# Refining a minibinder against C-factor

A phenylalanine, projecting from a helix beside a β-strand, marked one side of a site on C-factor from Sauria. A 65-residue minibinder was modeled against this site. Every structure here was computed, and each effect on binding is a prediction drawn from those models rather than a measurement.

Target sequence: MAPLARSVLVTGSNRGIGLELIQQLVKMAEPPEHIFATCRTPTGSPGKEFLPLLKKAAREAAIEEMSCQRAAIINITSKLASIERGFEVMKAPMYPYRASKAALNMVTVCFALELKEEGILCSLIHPGWVKTDMGTQQAPVTVQNSVQGILNVLANLSSASNGAFLDWEGNTLPW

Starting binder: MKVLTLSEFIEWLKEQIKKSKKETAEDYKKALKMYEKIELPKGVKLYKIYMDDDGEIRVTEIRKN

Predicted starting complex, target first:
């Protein structure tokens, strides 16, 4: 059985989703050979520094179908970015958060268009409403369950998933 | 690039906690909790990428004990 990916870069790896990703990646039946952990990016343009590595991985892969095993950019977004369901997902407007996640969604779609010929899969995953230490009792997703779901989604991505807006359970979210 | 065993990296994290401001030290404490629970499989290389106090990007390779 092949690993999810031979090399994985995890940003924000000192907390939350990123930290849990590393923990679960090392415990996989076929863990990645290389795991790169970073806490923050020095420039604020997280995709550009790693694009040459992704292109190299895509060219060197034996698989022509897009997948995380070949080369992928997976951005963690939010269902709060949805314009179609904006009135339904939450009553609070949260202007900066919703706007930034909607922008991330659009940027990722642009990456998916630009990088398709390079064989680099670009998709978005909403991690769920992840429970924090603040103890909210609303139906929260634990960090552990969110990451379990995300890793399962990643294992099943293909060319059909390029530019997709998905949640941690694999459902397609409305734009 | 520095190469450390997981145990050596854990000790490095403890030193960083002592040297760092409260906000940064909390990030290192969270990392310490995670790395203390990790058991690296044979053949897996973990690379910690961070920015030092001078703004320079540093990479440490962490290997199985």
């Amino acid at each position: 059985m092949a690993p999810l990916a031979r090399s994985v870069l995890v940003t924000g790896s000192n907390r939350g989703i990123g930290l849990e990703l590393i923990q679960q990646l090392v415990k996989m039946a076929e863990p990645p050979e290389h795991i790169f952990a970073t806490c923050r990016t020095p420039t604020g343009s997280p995709g550009k520094e790693f694009l040459p590595l992704l292109k190299k991985a895509a060219r060197e892969a034996a698989i022509e179908e897009m997948s995380c095993q070949r080369a992928a950019i997976i951005n963690i977004t939010s269902k709060l970015a949805s314009i179609e369901r904006g009135f339904e997902v939450m009553k609070a407007p949260m202007y900066p958060y919703r706007a930034s996640k909607a922008a991330l969604n659009m940027v990722t779609v642009c990456f998916a268009l630009e990088l398709k010929e390079e064989g680099i899969l670009c998709s978005l995953i909403h991690p769920g409403w992840v429970k924090t230490d603040m103890g909210t009792q609303q139906a929260p997703v634990t960090v552990q369950n969110s990451v379990q779901g995300i890793l399962n989604v990643l294992a099943n991505l293909s060319s059909a998933s390029n530019g997709a807006f998905l949640d941690w359970e694999g459902n397609t979210l409305p734009w | 690039m520095k190469v450390l065993t997981l145990s050596e990296f854990i000790e490095w994290l403890k030193e960083q906690i002592k040297k760092s401001k409260k906000e940064t030290a909390e990030d290192y404490k969270k990392a310490l909790k995670m790395y203390e629970k990790i058991e690296l499989p044979k053949g897996v290389k973990l690379y910690k990428i961070y920015m030092d106090d001078d703004g320079e990007i540093r990479v440490t390779e962490i290997r199985k004990n």

The binder's second strand paired with target residues Glu33 to Ala37 through the backbones of Lys45, Tyr47 and Ile49. On its second helix, Met34 lay against target Leu19, Ile22 and Gln23, and Asp27 formed a salt bridge with target Arg15. Throughout, residues belong to the binder unless assigned to the target.

## Glu30, Glu51 and Glu57

Glutamate in place of each of Lys30, Met51 and Ile57 ranked better than the starting design, and this variant became the current lead. On the third strand, Ile57 had only grazed the target, whereas Glu57 lay against target Gly47 and Phe50 and hydrogen-bonded to the backbone of target Lys48. Glu30 settled against target Leu19, and Glu51 made no lasting contact. The new hydrogen bond plausibly contributed, although no mutation was tested alone.

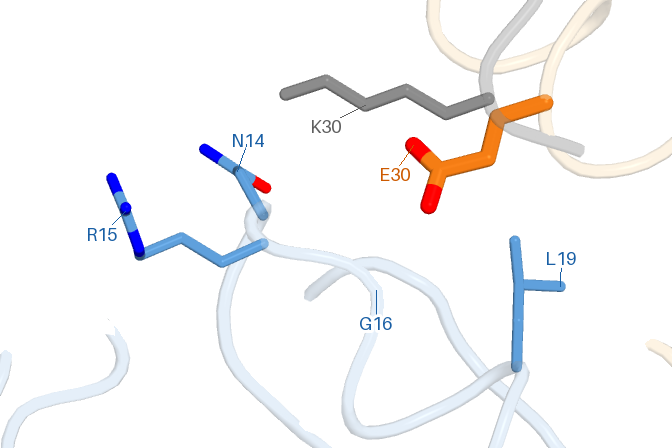
Glutamate (orange) in place of Lys30 (gray), with target Asn14, Arg15 and Leu19 in blue. In every panel, a dashed line is a polar contact in that particular model; the text counts only contacts that most of the models share.

## His30, Phe40, Gln45 and Arg48

Histidine in place of Glu30, phenylalanine in place of Leu40, glutamine in place of Lys45 and arginine in place of Lys48 ranked far worse. In the current lead, Glu30, Leu40 and Lys45 had touched target Leu19, Val26 and His34, respectively. The variant could not be placed reliably on the target, so contacts offered no explanation.

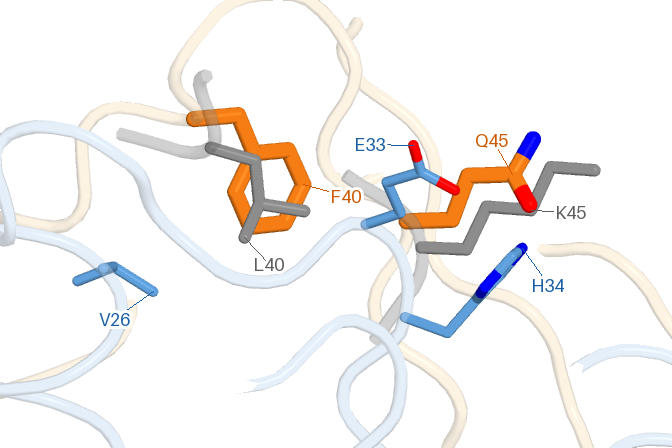
Glutamine in place of Lys45 and phenylalanine in place of Leu40, with target Val26, Glu33 and His34.

## Leu3, Pro31, Ser41 and Leu57

With leucine in place of Val3 and Glu57, proline in place of Ala31 and serine in place of Pro41, predicted binding was far weaker. No dependable model of the complex emerged. Proline may have disrupted the second helix, and leucine could not supply the side-chain hydrogen bond of Glu57.

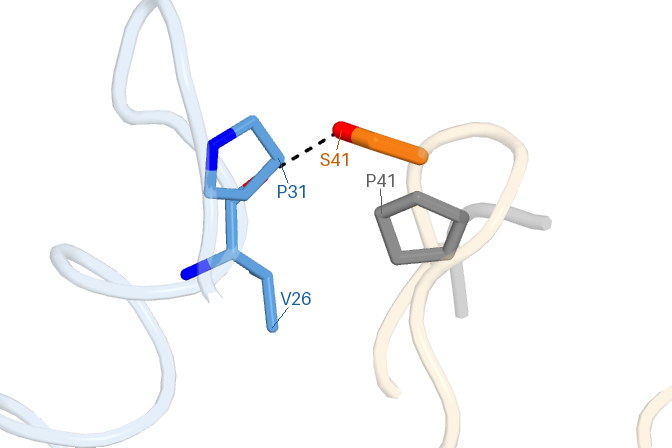
Serine in place of Pro41, with target Val26 and Pro31.

## Met30, Gly34 and Val49

Methionine in place of Glu30, glycine in place of Met34 and valine in place of Ile49 were together expected to hurt binding. Glycine gave up the packing against target Leu19 and Ile22, while the shorter Val49 kept its strand pairing but lost target Phe36 and Phe50. New contacts, including those of Met30 with target Arg15 and Asp133, apparently did not repay the lost nonpolar burial.

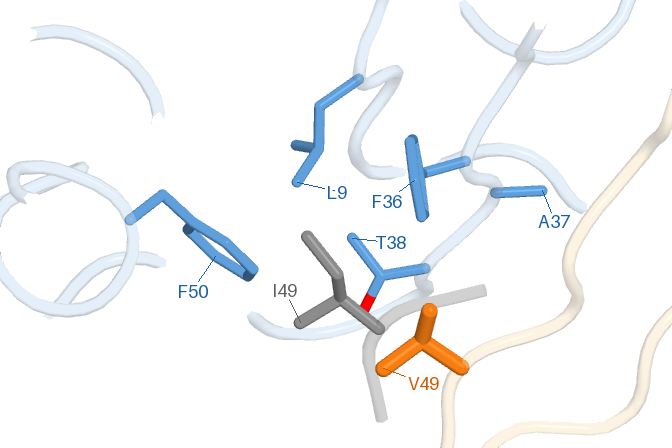
Valine in place of Ile49, with target Phe36, Thr38 and Phe50.

## Asp31, Arg39, Tyr40 and Gln59

Aspartate in place of Ala31, arginine in place of Glu39, tyrosine in place of Leu40 and glutamine in place of Val59 ranked worse. Tyr40 preserved the contact with target Val26, but Gln59 lost valine's packing against target Glu49. Glu30 also left target Leu19, and Pro41 left target Pro31, suggesting a looser fit in several places.

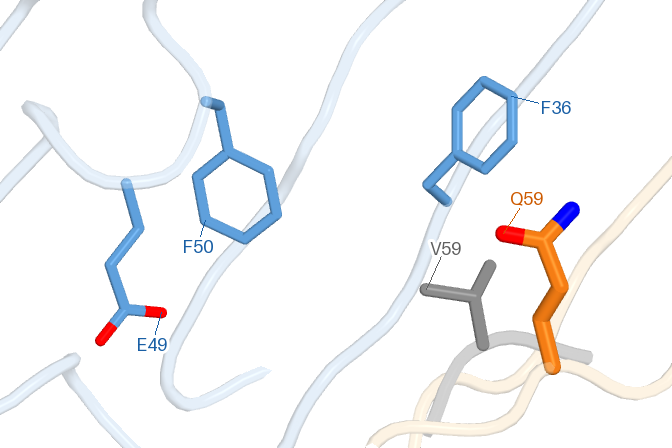
Glutamine in place of Val59, with target Phe36, Glu49 and Phe50.

## Leu28 and Arg57

With leucine in place of Tyr28 and arginine in place of Glu57, predicted binding was far stronger, and both mutations were carried forward. Arg57 exchanged the glutamate's contacts for a salt bridge with target Glu49. Leu28 merely brushed target Asn14, where tyrosine had made no lasting contact, but neighboring Asp27 gained packing against target Arg15. Either the charge pairing or a resettled helix could have been responsible.

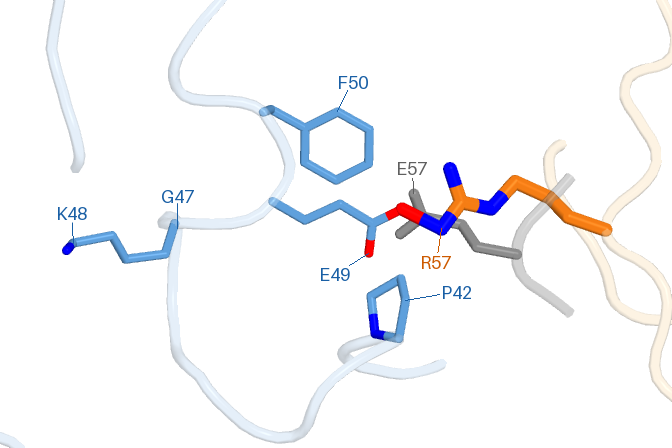
Arginine in place of Glu57, with target Gly47, Lys48, Glu49 and Phe50.

## Val19, Lys23, Phe48 and Glu57

Valine in place of Lys19, lysine in place of Glu23, phenylalanine in place of Lys48 and glutamate in place of Arg57 were predicted to stabilize the complex, and this variant became the current lead. The salt bridge at position 57 gave way to hydrogen bonds with the backbone of target Gly47 through Phe50. That stretch began a helix, where unpaired amide groups typically suit a carboxylate.

Phe48 lay against target Cys39, replacing lysine's contacts with target Asn14 and Ala37. Lys23 reached target Arg40 despite their like charges, and Asp27 switched its salt bridge from target Arg15 to target Arg40. Position 19 stayed outside the interface. With so many changes, the result did not establish that glutamate itself outranked arginine.

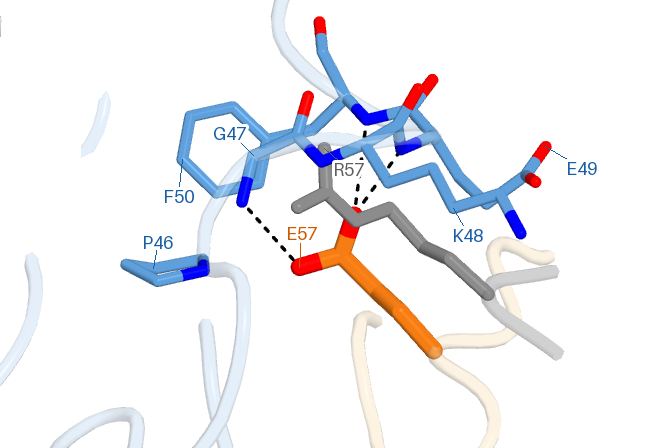
Glutamate in place of Arg57, with the old binder laid onto the new pose beside target Pro46 through Phe50.

## Pro2, Val34 and Val60

Proline in place of Lys2, with valine in place of Met34 and Thr60, ranked far worse. Only position 34 touched the target: valine kept target Leu19 and met target Asn14, but lost target Gly18 and Ile22. A short, β-branched side chain probably fitted this helical position poorly. Ile38 also lost target Leu19, and Glu57 lost its hydrogen bond to target Phe50.

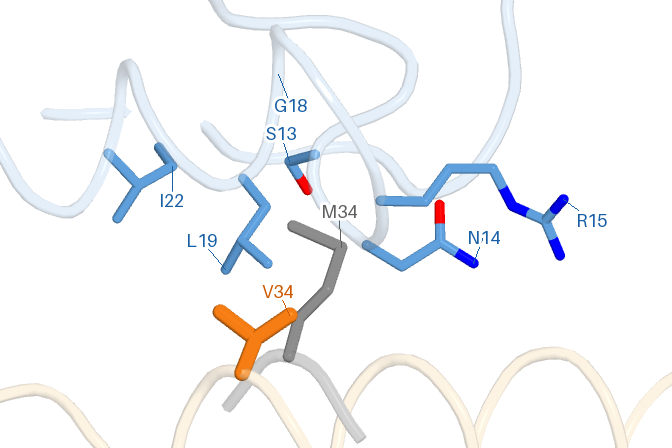
Valine in place of Met34, with target Asn14, Gly18, Leu19 and Ile22.

## Leu34 and Ile57

Leucine in place of Met34 and isoleucine in place of Glu57 were predicted to destabilize the complex. Leucine still covered target Leu19 and Ile22, although nearby Lys37 and Ile38 lost contacts. Isoleucine, having no side-chain acceptor, forfeited the hydrogen bonds at the start of the target helix, which may have been the greater cost.

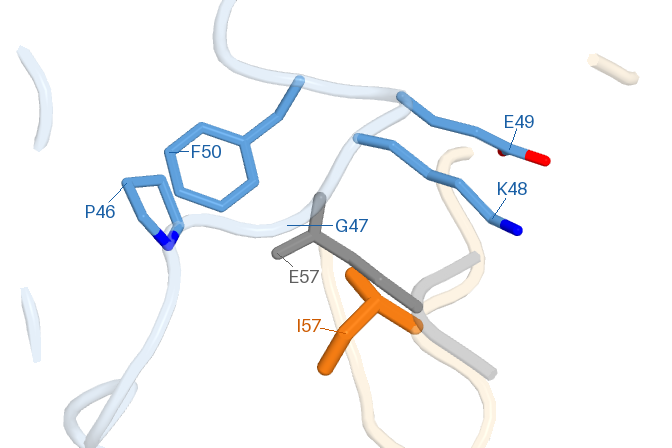
Isoleucine in place of Glu57, with target Pro46 through Phe50.

## Thr38, Gly41, Asp45 and Lys56

Threonine in place of Ile38, glycine in place of Pro41, aspartate in place of Lys45 and lysine in place of Glu56 were expected to hurt binding greatly. The smaller loop residues lost their packing, position 38 against target Leu19 and Ile22 and position 41 against target Val26 and Pro31. Reversing the charge at 56 removed a salt bridge with target Lys48. Asp45 retained the strand pairing, which relied on backbone atoms.

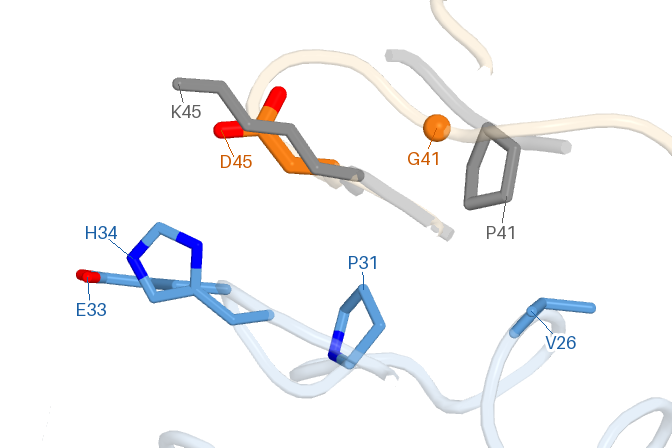
Aspartate in place of Lys45 and glycine in place of Pro41, with target Val26, Pro31, Glu33 and His34.

## Val10 and Val34

With valine in place of both Ile10 and Met34, predicted binding was weaker. Position 10 lay outside the interface, and Val34 again missed target Gly18 and Ile22. The repetition supported the inference that position 34 needed reach, although an effect of Val10 on the binder's fold remained possible.

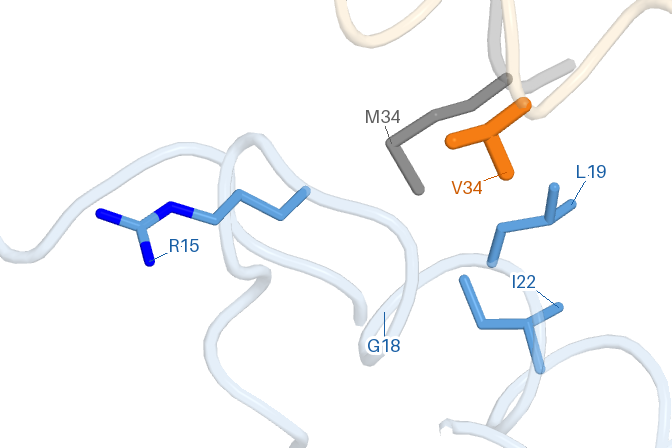
Valine in place of Met34, with target Gly18, Leu19 and Ile22.

## Ile41, Tyr45 and Tyr49

Isoleucine in place of Pro41, with tyrosine in place of Lys45 and Ile49, ranked far worse. Tyr49 still touched target Thr38 and Phe50, but lost packing against target Phe36 and Ala37 and the backbone hydrogen bond to target Cys39. Its ring may have been too bulky for close strand pairing. Ile41 also lost target Pro31, and Tyr45 lost target His34.

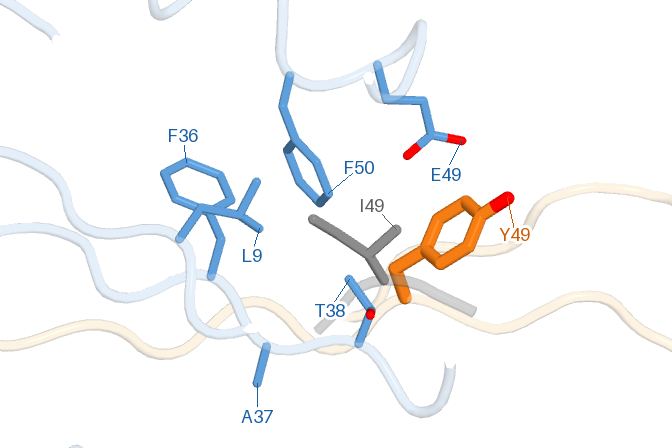
Tyrosine in place of Ile49, with target Phe36, Ala37, Thr38 and Phe50.

## Leu49 and Asp57

Leucine in place of Ile49 and aspartate in place of Glu57 were predicted to destabilize the complex severely. Both mutations preserved chemical character but altered geometry. Leucine, branching farther from the backbone, lost target Phe36 and the backbone bond to target Cys39, though it gained one to target Thr38. Aspartate, one methylene shorter, apparently could not reach the backbone amides that glutamate had engaged.

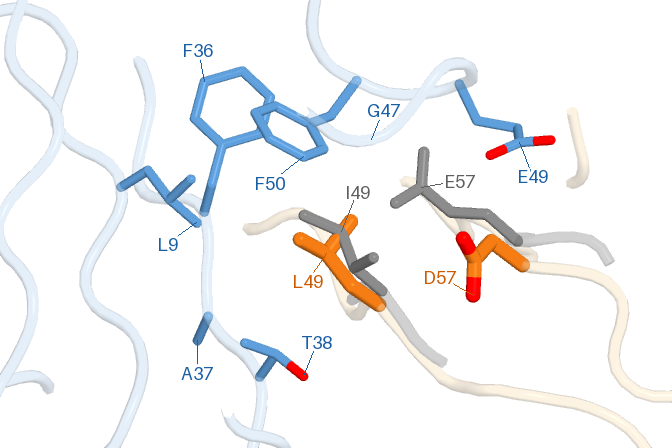
Leucine in place of Ile49 and aspartate in place of Glu57, with target Phe36, Thr38, Glu49 and Phe50.

## Met37, Leu45 and Arg47

With methionine in place of Lys37, leucine in place of Lys45 and arginine in place of Tyr47, predicted binding was far weaker. Strand pairing survived, and Arg47 hydrogen-bonded to target His34, but it lost tyrosine's contact with target Leu53. A charged group probably suited that nonpolar patch less than a ring did. Met37 meanwhile gave up lysine's contacts with target Leu19 and Gln23.

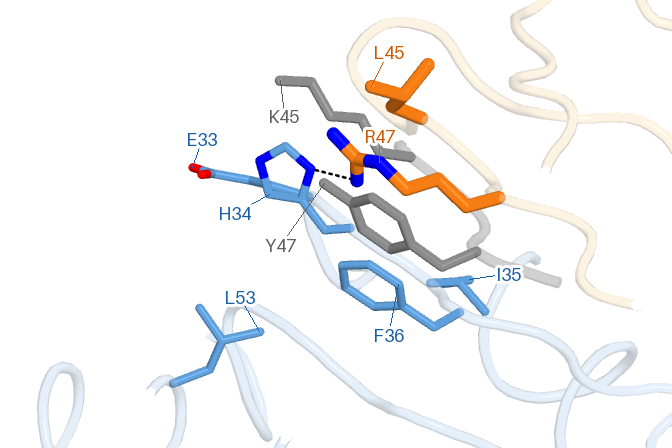
Arginine in place of Tyr47 and leucine in place of Lys45, with target His34, Phe36 and Leu53.

## Tyr23, Trp27 and Tyr38

Tyrosine in place of Lys23 and Ile38, with tryptophan in place of Asp27, ranked far worse. Trp27 still touched target Cys39 but could not form a salt bridge with target Arg40, which Tyr23 also left. Tyr38 met target Val26 instead of target Leu19 and Ile22. Added aromatic surface seemingly could not replace matched charge and shape.

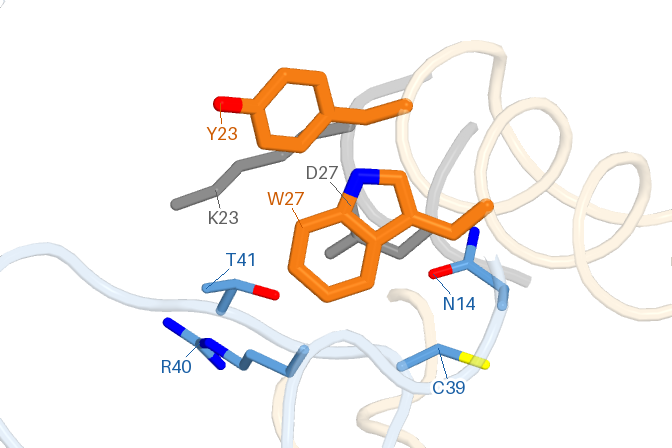
Tryptophan in place of Asp27 and tyrosine in place of Lys23, with target Asn14, Cys39 and Arg40.

## Glu35, Gly45, Tyr46 and Ala49

Glutamate in place of Tyr35, glycine in place of Lys45, tyrosine in place of Leu46 and alanine in place of Ile49 were expected to hurt binding severely. Ala49 kept target Phe50 but lost isoleucine's other packing and the backbone bond to target Cys39. Gly45 lost target His34 and may have made the strand too flexible. Tyr46 added a contact with target Ala37, while position 35 had little contact before or after.

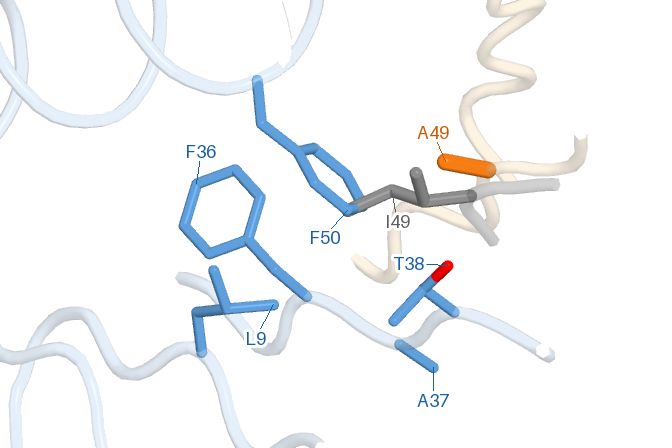
Alanine in place of Ile49, with target Phe36, Ala37, Thr38 and Phe50.

## What the predictions favored

The best design was the variant that introduced Val19, Lys23 and Phe48 and restored Glu57, while inheriting Leu28, Glu30 and Glu51. It ranked far better than the start, and its interface was modeled with confidence.

Final binder: MKVLTLSEFIEWLKEQIKVSKKKTAEDLKEALKMYEKIELPKGVKLYFIYEDDDGEERVTEIRKN

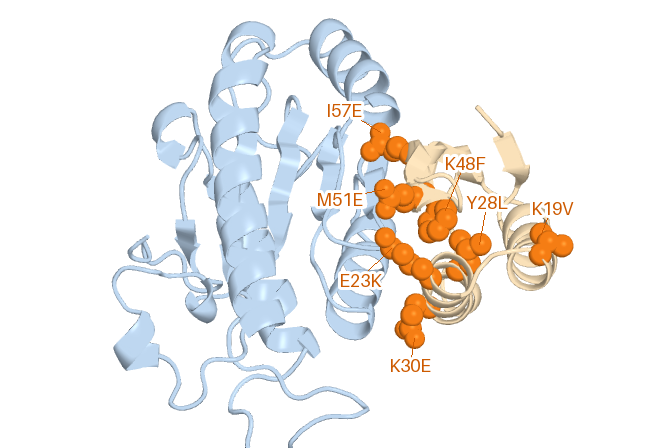
The final complex, with the target pale blue, the binder pale orange and side chains that differ from the start as orange spheres.

Because mutations always came in groups, preferences at single positions remained inferences. The predictions favored a binder strand paired with target Glu33 through Cys39, carrying an aromatic residue at 47 to reach target Leu53 and isoleucine at 49 to fit against target Phe36 and Phe50. Along the target surface from Gly18 to Pro31, they favored a long nonpolar side chain at 34, an aliphatic one at 38 and proline at 41.

Around this core, the best model placed acidic residues at 27, 30 and 56 opposite target Arg40, Arg15 and Lys48. Position 57 suited a long charged side chain, either glutamate capping the target helix or arginine pairing with target Glu49. The predictions disfavored variants that shortened Met34, reshaped Ile49, put a short or nonpolar residue at 57, trimmed the loop's nonpolar side chains or removed the acidic groups at 27 and 56.